# A minibinder against a putative Holliday junction resolvase

The target, a putative Holliday junction resolvase from Nocardioides: MTTLPGLGGRIAIRVHGTPIPQGSKRIGRHGKRAVILDNNDDVLDPWRKHVKAQAADACRYHDTITGPVRVWLRFAFPRPGSHYRTGRNAALIRDSAPRYPVAKNDLDKLQRAVLDALTDAEVWVDDGLVIDVHARKFYAGEHELAPAKPGVEIILEEVI

The starting binder: SDPADEEAYFRIYLLARADLKRLRQLIRAGRVGSPEFKRAAARYNTRRRFLRAVGAYDRAAERARRLQ

Folding the sequences together gives this model.
């Protein structure tokens, strides 16, 4: 059993920085040959290492979880500048702008990166222990559950 | 820290890593909660807790990483 004071048996981990999804591929060139490059490694590696470090620190006085666990993931992204109006109304979001981050940052790929980082941090023995995941993505500060700044809030609850 | 102590900490770390590997195998085999799983989980967390209490966990982990 691991808990933070005041969280009622839940562990909360907060990581700042724009979340990076797992596993992007692109076609690049090496001379005249087309090759498959992993565009994502140069940004994904630092993100996963950062999540690992923050999770390890947040859990430094907790045993590694060895039982079934529920997970909540709340991802927050910066709203692009192009979503805002111009001129005297520049603080207002355009009516055409989506309420939630769509099109990029597939939620399942965001989840994969974070769960792998938690395993690397020894938050749990293996992510096979995860029996329940509630993953959501937001623009930062634009929802009751959204982190105020770009990042991810991770809430863990070990099940008996 | 005494070199003999550091060798003992490293051995305990390697034992903890062996327990972790076994726990992962048991999870993949659907044997969470078995007697073997419970014993390995207890050993793993006891050893990990000890190494953290003496401040040796990260040093042992770094040493293991360099030897690979």
């Amino acid at each position: 059993m691991t808990t933070l004071p005041g969280l009622g048996g839940r562990i909360a981990i907060r990581v700042h920085g724009t979340p990076i999804p797992q596993g992007s591929k692109r076609i690049g060139r090496h001379g005249k040959r087309a090759v498959i490059l992993d565009n994502n490694d140069d940004v994904l590696d630092p993100w996963r290492k950062h999540v690992k470090a923050q999770a390890a620190d947040a859990c430094r006085y907790h045993d590694t979880i060895t039982g079934p666990v529920r997970v909540w993931l709340r991802f927050a992204f910066p709203r692009p500048g192009s979503h805002y109006r111009t001129g005297r109304n520049a603080a207002l979001i355009r009516d055409s702008a989506p309420r939630y981050p769509v099109a990029k940052n597939d939620l399942d790929k965001l989840q994969r990166a974070v769960l792998d980082a938690l395993t690397d941090a020894e938050v749990w023995v293996d992510d096979g222990l995860v029996i329940d995941v509630h993953a959501r993505k937001f623009y930062a500060g634009e929802h009751e559950l959204a982190p105020a700044k770009p990042g991810v809030e991770i809430i863990l609850e070990e099940v008996i | 820290s005494d070199p003999a102590d550091e060798e003992a900490y490293f051995r305990i770390y390697l034992l903890a890593r062996a327990d972790l590997k076994r726990l992962r195998q048991l999870i993949r085999a659907g044997r969470v909660g078995s007697p073997e799983f419970k014993r390995a989980a207890a050993r793993y967390n006891t050893r990990r807790r000890f190494l953290r209490a003496v401040g040796a966990y990260d040093r042992a982990a770094e040493r293991a990483r360099r030897l690979q």

The site comprised two stretches of the target, both largely loop. One, from Cys59 to Thr66, was mostly polar. The other, from Thr119 to Leu129, mixed acidic and hydrophobic side chains. The binder met them mainly with its first two helices.

All structures and outcomes described here were predicted by a model, not measured in experiments. Each step was compared with the baseline, the best design up to that point, and its swaps were kept only where stated. Residues belong to the binder unless marked as the target's.

## Helices 1 and 2 across the site

Phe37→Ile, in helix 2, lowered predicted affinity. The phenyl ring had rested on target Thr66, which isoleucine hardly reached. Val32 gained contact with target Pro68, while Ile27 lost it with target Gly128. The shorter, branched side chain probably filled this space less well than a ring.

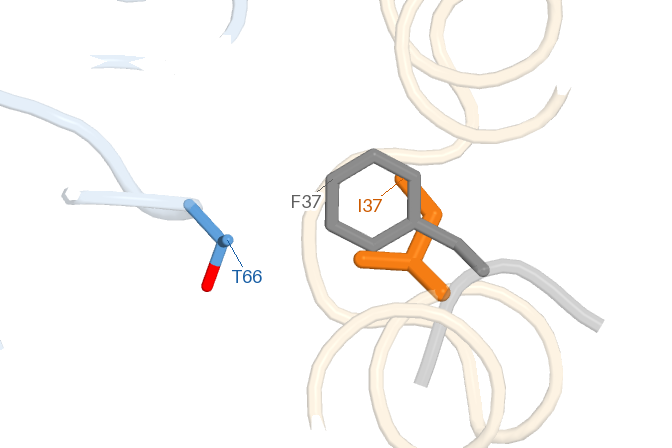
Phe37→Ile beside target Thr66, with the old side chain in gray, the new one in orange and the target in blue. These views use one predicted model apiece and draw its polar contacts as dashes; the text counts only contacts that most of the models share.

Asn45→Arg, further along helix 2, left predicted affinity about the same. Both side chains lay against target Asp63, but arginine exchanged a hydrogen bond to the target's Thr64 backbone for a salt bridge with that aspartate. Gain and loss may have cancelled.

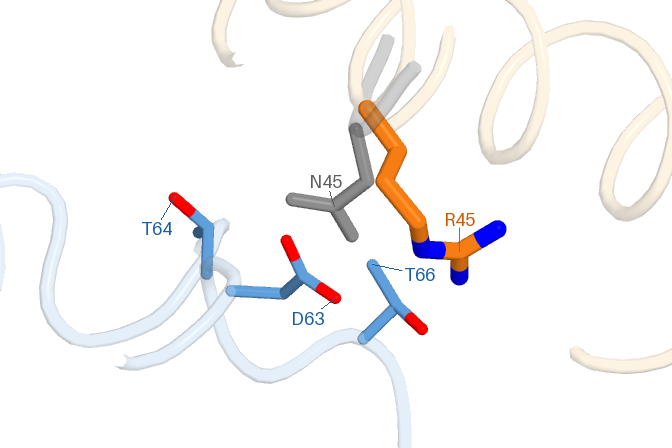
Asn45→Arg with target Asp63, Thr64 and Thr66.

With Arg24→Tyr in helix 1, the design was predicted to bind worse. Arginine had lain across target Val125 and Asp126, hydrogen-bonding to the valine's backbone. Tyrosine kept only the aspartate contact, suggesting that a rigid ring could not replace a long, flexible donor.

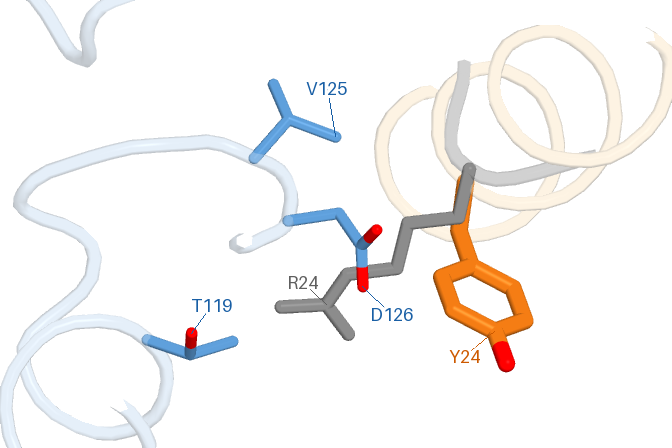
Arg24→Tyr with target Thr119, Val125 and Asp126.

Predicted affinity fell sharply with Arg49→Glu in helix 2. The salt bridge to target Asp63 vanished, and glutamate found no lasting partner. Reversing the charge probably turned attraction into repulsion.

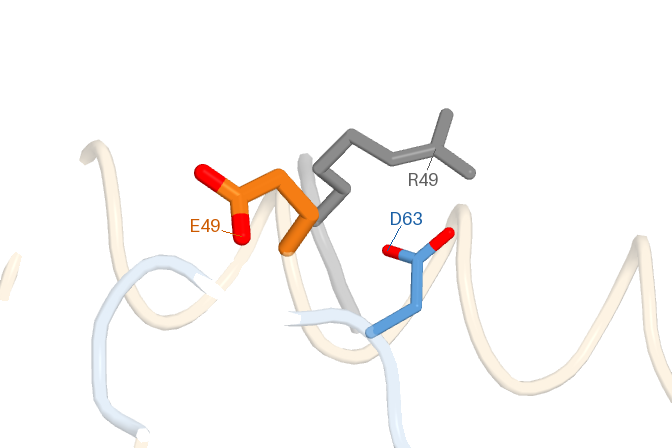
Arg49→Glu with target Asp63.

## Around target Glu122, Thr64 and Thr66

Arg17→Pro and Leu20→Phe, made together in helix 1, were predicted to destabilize the complex. Target Glu122 lost its salt bridge with Arg17 and its hydrogen bond with Tyr57, although Phe20 now touched it as well as target Val125. New salt bridges, from Arg24 to target Asp126 and Asp58 to target Arg60, did not compensate. Proline can also strain a helix, but neither swap could be blamed alone.

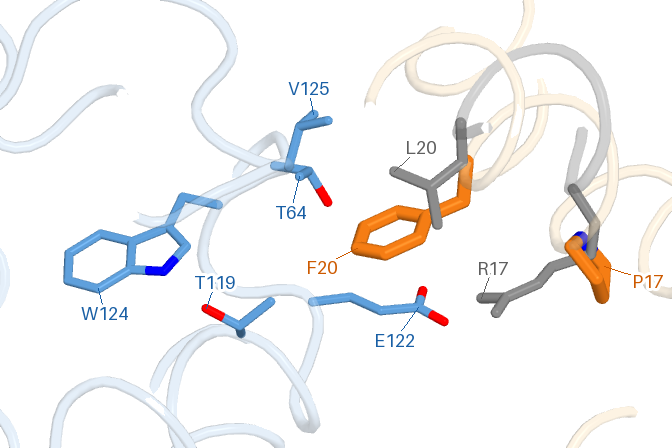
Arg17→Pro and Leu20→Phe with target Glu122, Trp124 and Val125.

Pairing Asn45→Lys with Tyr57→Arg, in helix 3, reduced predicted affinity. Lysine stayed against target Asp63 but bonded to target Thr66 instead of the Thr64 backbone. Arg57 did not retain tyrosine's hydrogen bond to target Glu122, and Arg48 lost its own to target Thr64. The pair seemed to loosen the polar network.

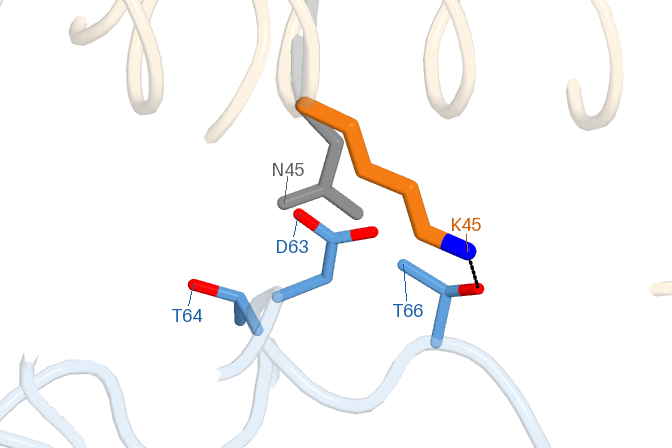
Asn45→Lys with target Asp63, Thr64 and Thr66.

The helix 2 variant Arg48→Trp was predicted to bind worse. Arginine had hydrogen-bonded to the target's His62 backbone and Thr64 while forming a salt bridge with target Glu122. Tryptophan bonded only to the glutamate, plausibly because its neutral indole cannot serve several acceptors as a guanidinium group can.

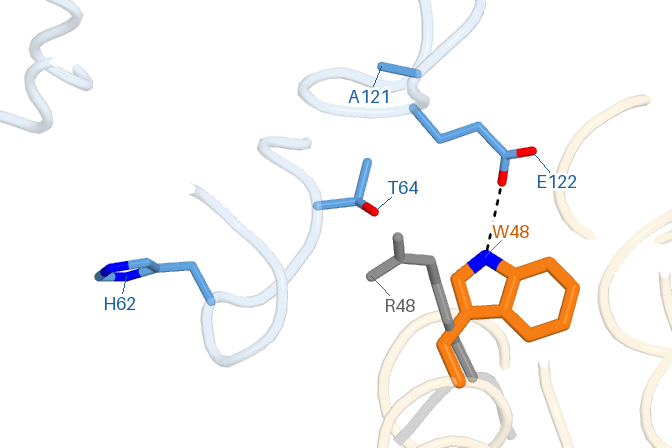
Arg48→Trp with target His62, Thr64 and Glu122.

Ala41→Asn, also in helix 2, was predicted to destabilize the complex severely. Alanine had sat against target Thr66, whereas asparagine only grazed it. Arg24 also lost its packing with target Asp126, as did Ile27 with target Gly128. A larger, polar group may have kept the helices from seating closely.

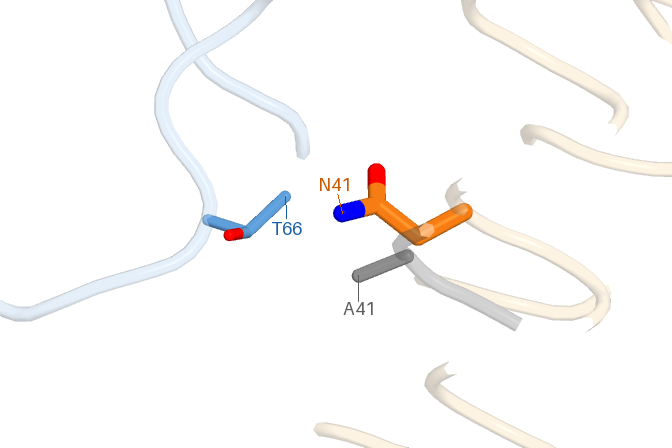
Ala41→Asn with target Thr66.

One turn along, Tyr44→Asn brought a steep fall in predicted affinity. Tyrosine had leaned on target Thr64 and hydrogen-bonded to both it and target Glu122, linking the two stretches of the site. Asparagine scarcely met the threonine and was apparently too short to span the gap.

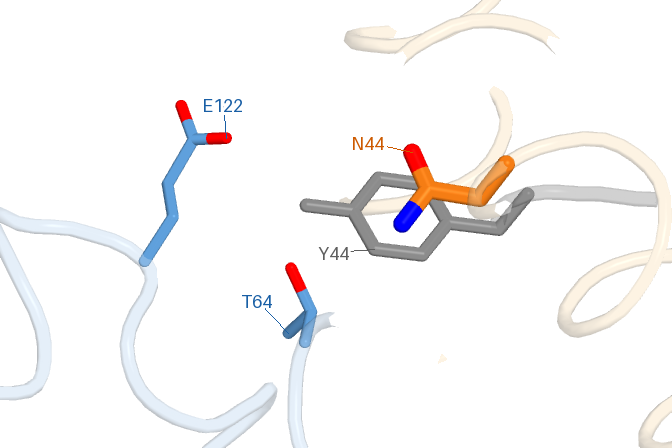
Tyr44→Asn with target Thr64 and Glu122.

## The flanks at target Tyr61 and Val125

With Arg52→Val in helix 2, predicted affinity rose, and the variant became the baseline. Arginine had only brushed target Arg60, whereas valine settled against target Tyr61. Arg48 traded its bonds to target Thr64 and Glu122 for hydrogen bonds to the target's Cys59 and Arg60 backbone, and Leu20 gained contact with that glutamate. The nonpolar packing, the rearrangement or both may have helped.

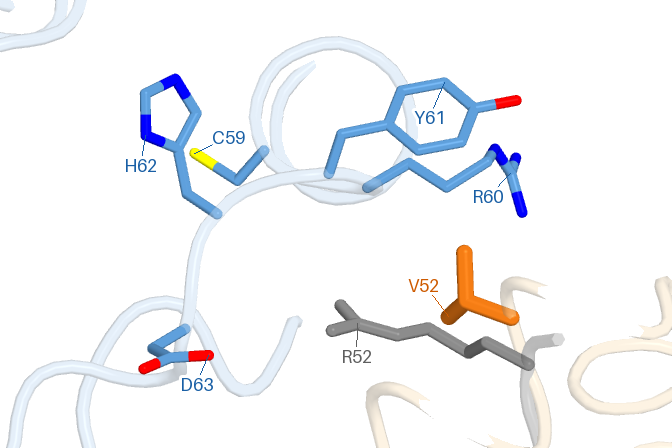
Arg52→Val with target residues Cys59 through Asp63.

Arg24→Glu was predicted to destabilize the complex. In this baseline, arginine donated hydrogen bonds to the backbone of target Thr119 and Val125. Glutamate could not do so, and it brought a negative charge close to target Asp126. As with tyrosine, losing the long donor was a likely cost.

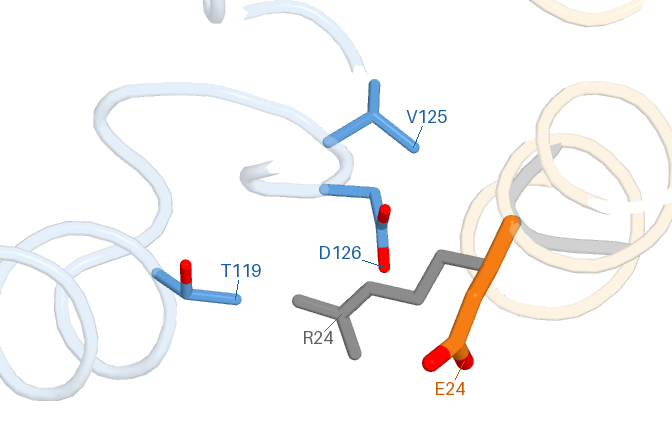
Arg24→Glu with target Thr119, Val125 and Asp126.

The Phe37→Tyr variant was predicted to bind better, and the swap was carried forward. The ring still rested on target Thr66, and its added hydroxyl hydrogen-bonded to that residue's backbone. Taken with the isoleucine result, this suggested that the ring supplied both fit and the reach for a polar bond.

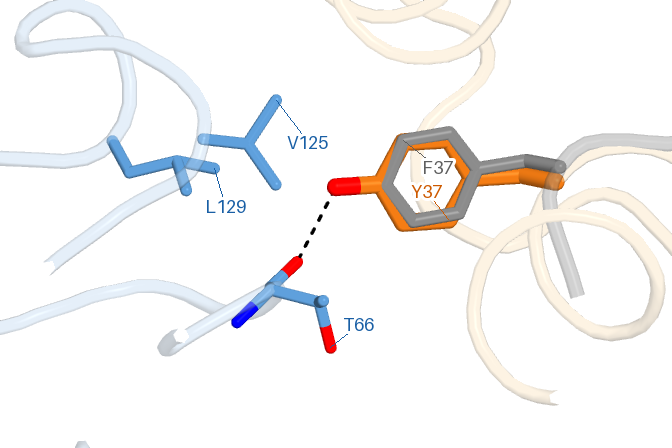
Phe37→Tyr with target Thr66, Val125 and Leu129.

Ile27→Met, in helix 1, made no clear difference to predicted affinity. Methionine kept isoleucine's contacts with target Val125 and Leu129 and extended to target Asp126 and Gly128. The cost of ordering a flexible side chain may have offset the broader contact.

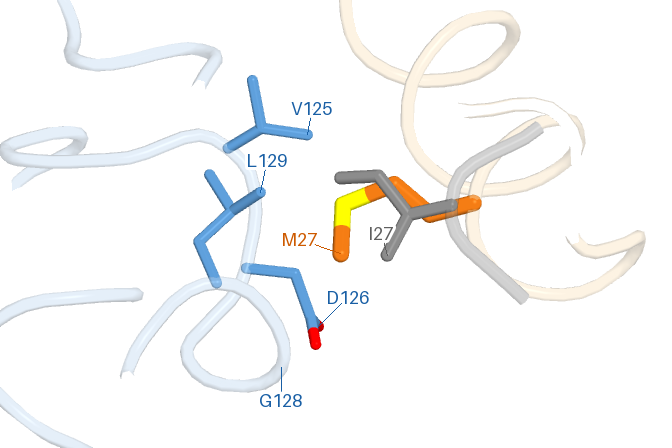
Ile27→Met with target Val125, Asp126, Gly128 and Leu129.

Leu23→Phe in helix 1, combined with the reversal Tyr37→Phe, was predicted to bind far worse. Leucine had touched target Val125, and tyrosine had bonded to target Thr66. The variant could not be placed reliably on the target, so its contacts were unknown. The reversal undid an earlier gain, and crowding by Phe23 may have deepened the loss.

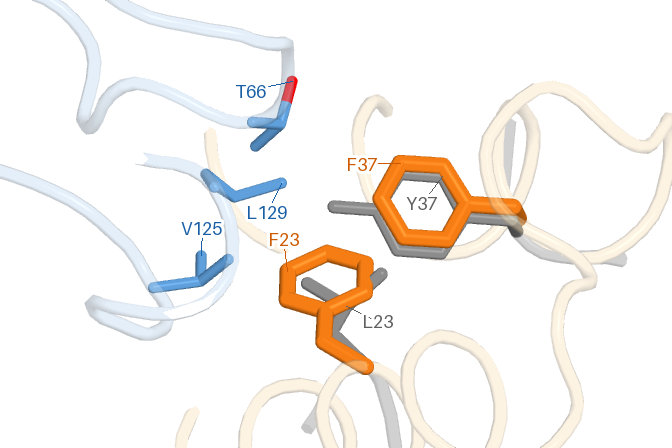
Leu23→Phe and Tyr37→Phe with target Thr66, Val125 and Leu129.

## The target's backbone and acidic side chains

Predicted affinity dropped greatly when Arg17→Asn accompanied Arg48→Phe. Position 17 lost its salt bridge to target Glu122 and made no steady contact. Phe48 could not reproduce arginine's hydrogen bonds to the target's Arg60 and His62 backbone, and merely skimmed the surface. Removing positive charge near an acidic site may also have hurt, though each swap's share was unresolved.

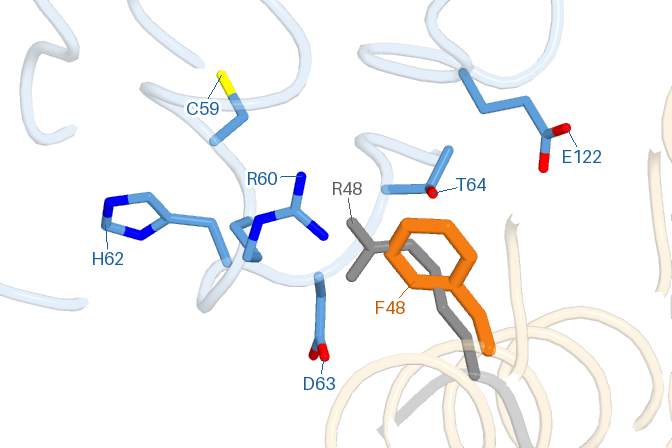
Arg48→Phe with target Arg60, His62, Thr64 and Glu122.

Asn45→His lowered predicted affinity. Like asparagine, histidine lay against target Asp63 and hydrogen-bonded to the target's Thr64 backbone, so the contacts did not explain the loss.

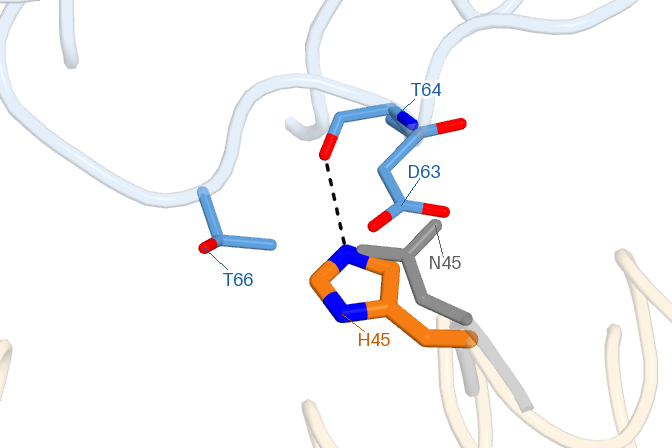
Asn45→His with target Asp63, Thr64 and Thr66.

Arg48→Glu was predicted to destabilize the complex strongly. Glutamate formed a hydrogen bond with target Thr64, but gave up the backbone bonds to target Arg60 and His62 and sat near target Asp63. Lost donors and charge repulsion probably acted together.

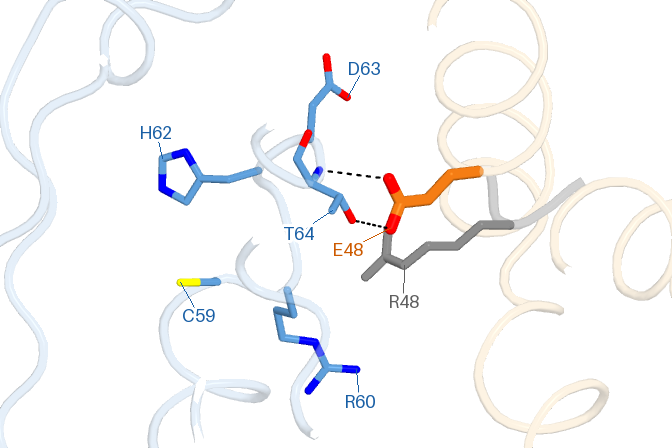
Arg48→Glu with target Arg60, His62, Asp63 and Thr64.

Together, Arg17→Gln and Ile27→Val raised predicted affinity, and both were kept. Glutamine held target Glu122 through a hydrogen bond in place of the salt bridge. Val27 kept contact with target Leu129 and exchanged the target's Val125 for its Asp126 and Gly128. Arg24 gained a backbone hydrogen bond to target Thr119, and Val32 reached target Leu129. Smaller side chains may have let helix 1 settle better, but neither swap was tested alone.

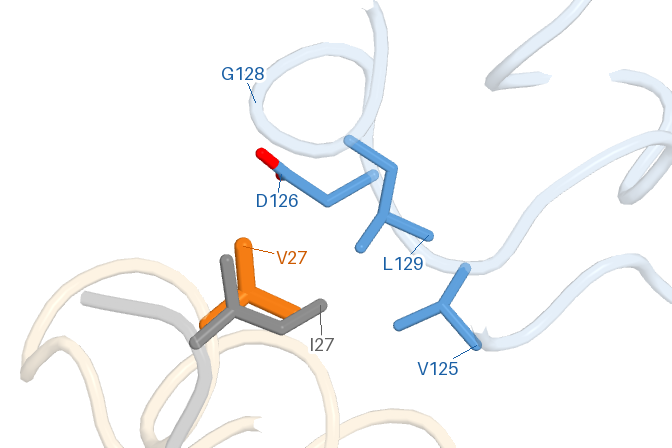
Ile27→Val with target Val125, Asp126, Gly128 and Leu129.

## The whole interface

The best design carried Arg17→Gln, Ile27→Val, Phe37→Tyr and Arg52→Val. Its interface was modelled with confidence, and it was predicted to bind far better than the start.

Its sequence: SDPADEEAYFRIYLLAQADLKRLRQLVRAGRVGSPEYKRAAARYNTRRRFLVAVGAYDRAAERARRLQ

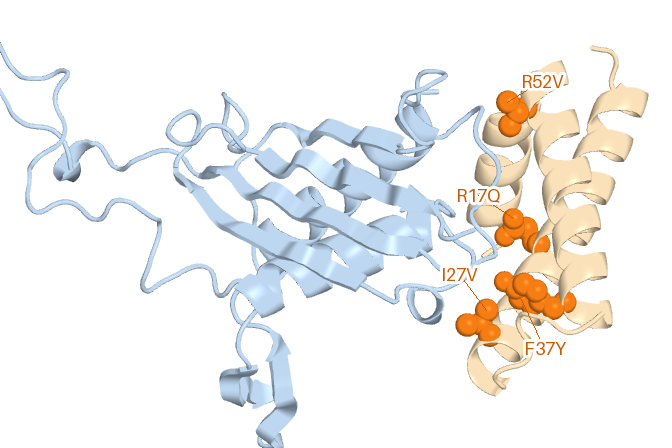
The final complex, with the target in pale blue, the binder in pale orange and the side chains that differ from the start as orange spheres.

Along helix 2, the predictions favored side chains that bonded to the target's backbone and acidic groups: Tyr37 at target Thr66, Tyr44 between target Thr64 and Glu122, Arg48 at the backbone around target Arg60, and Arg49 opposite target Asp63. They also favored a small residue at 41 and a compact nonpolar one at 52, while position 45 accepted asparagine or arginine.

Along helix 1, they favored arginine at 24 and aliphatic residues at 20, 23 and 27 around target Val125 and Leu129. At 17 they pointed to a donor able to reach target Glu122, although the evidence for 17, 20 and 23 came only from paired swaps. The changes to avoid, by these predictions, were acids at 24, 48 or 49, aromatic rings at 24 or 48, histidine at 45, a larger polar residue at 41, and short side chains in place of the rings at 37 and 44.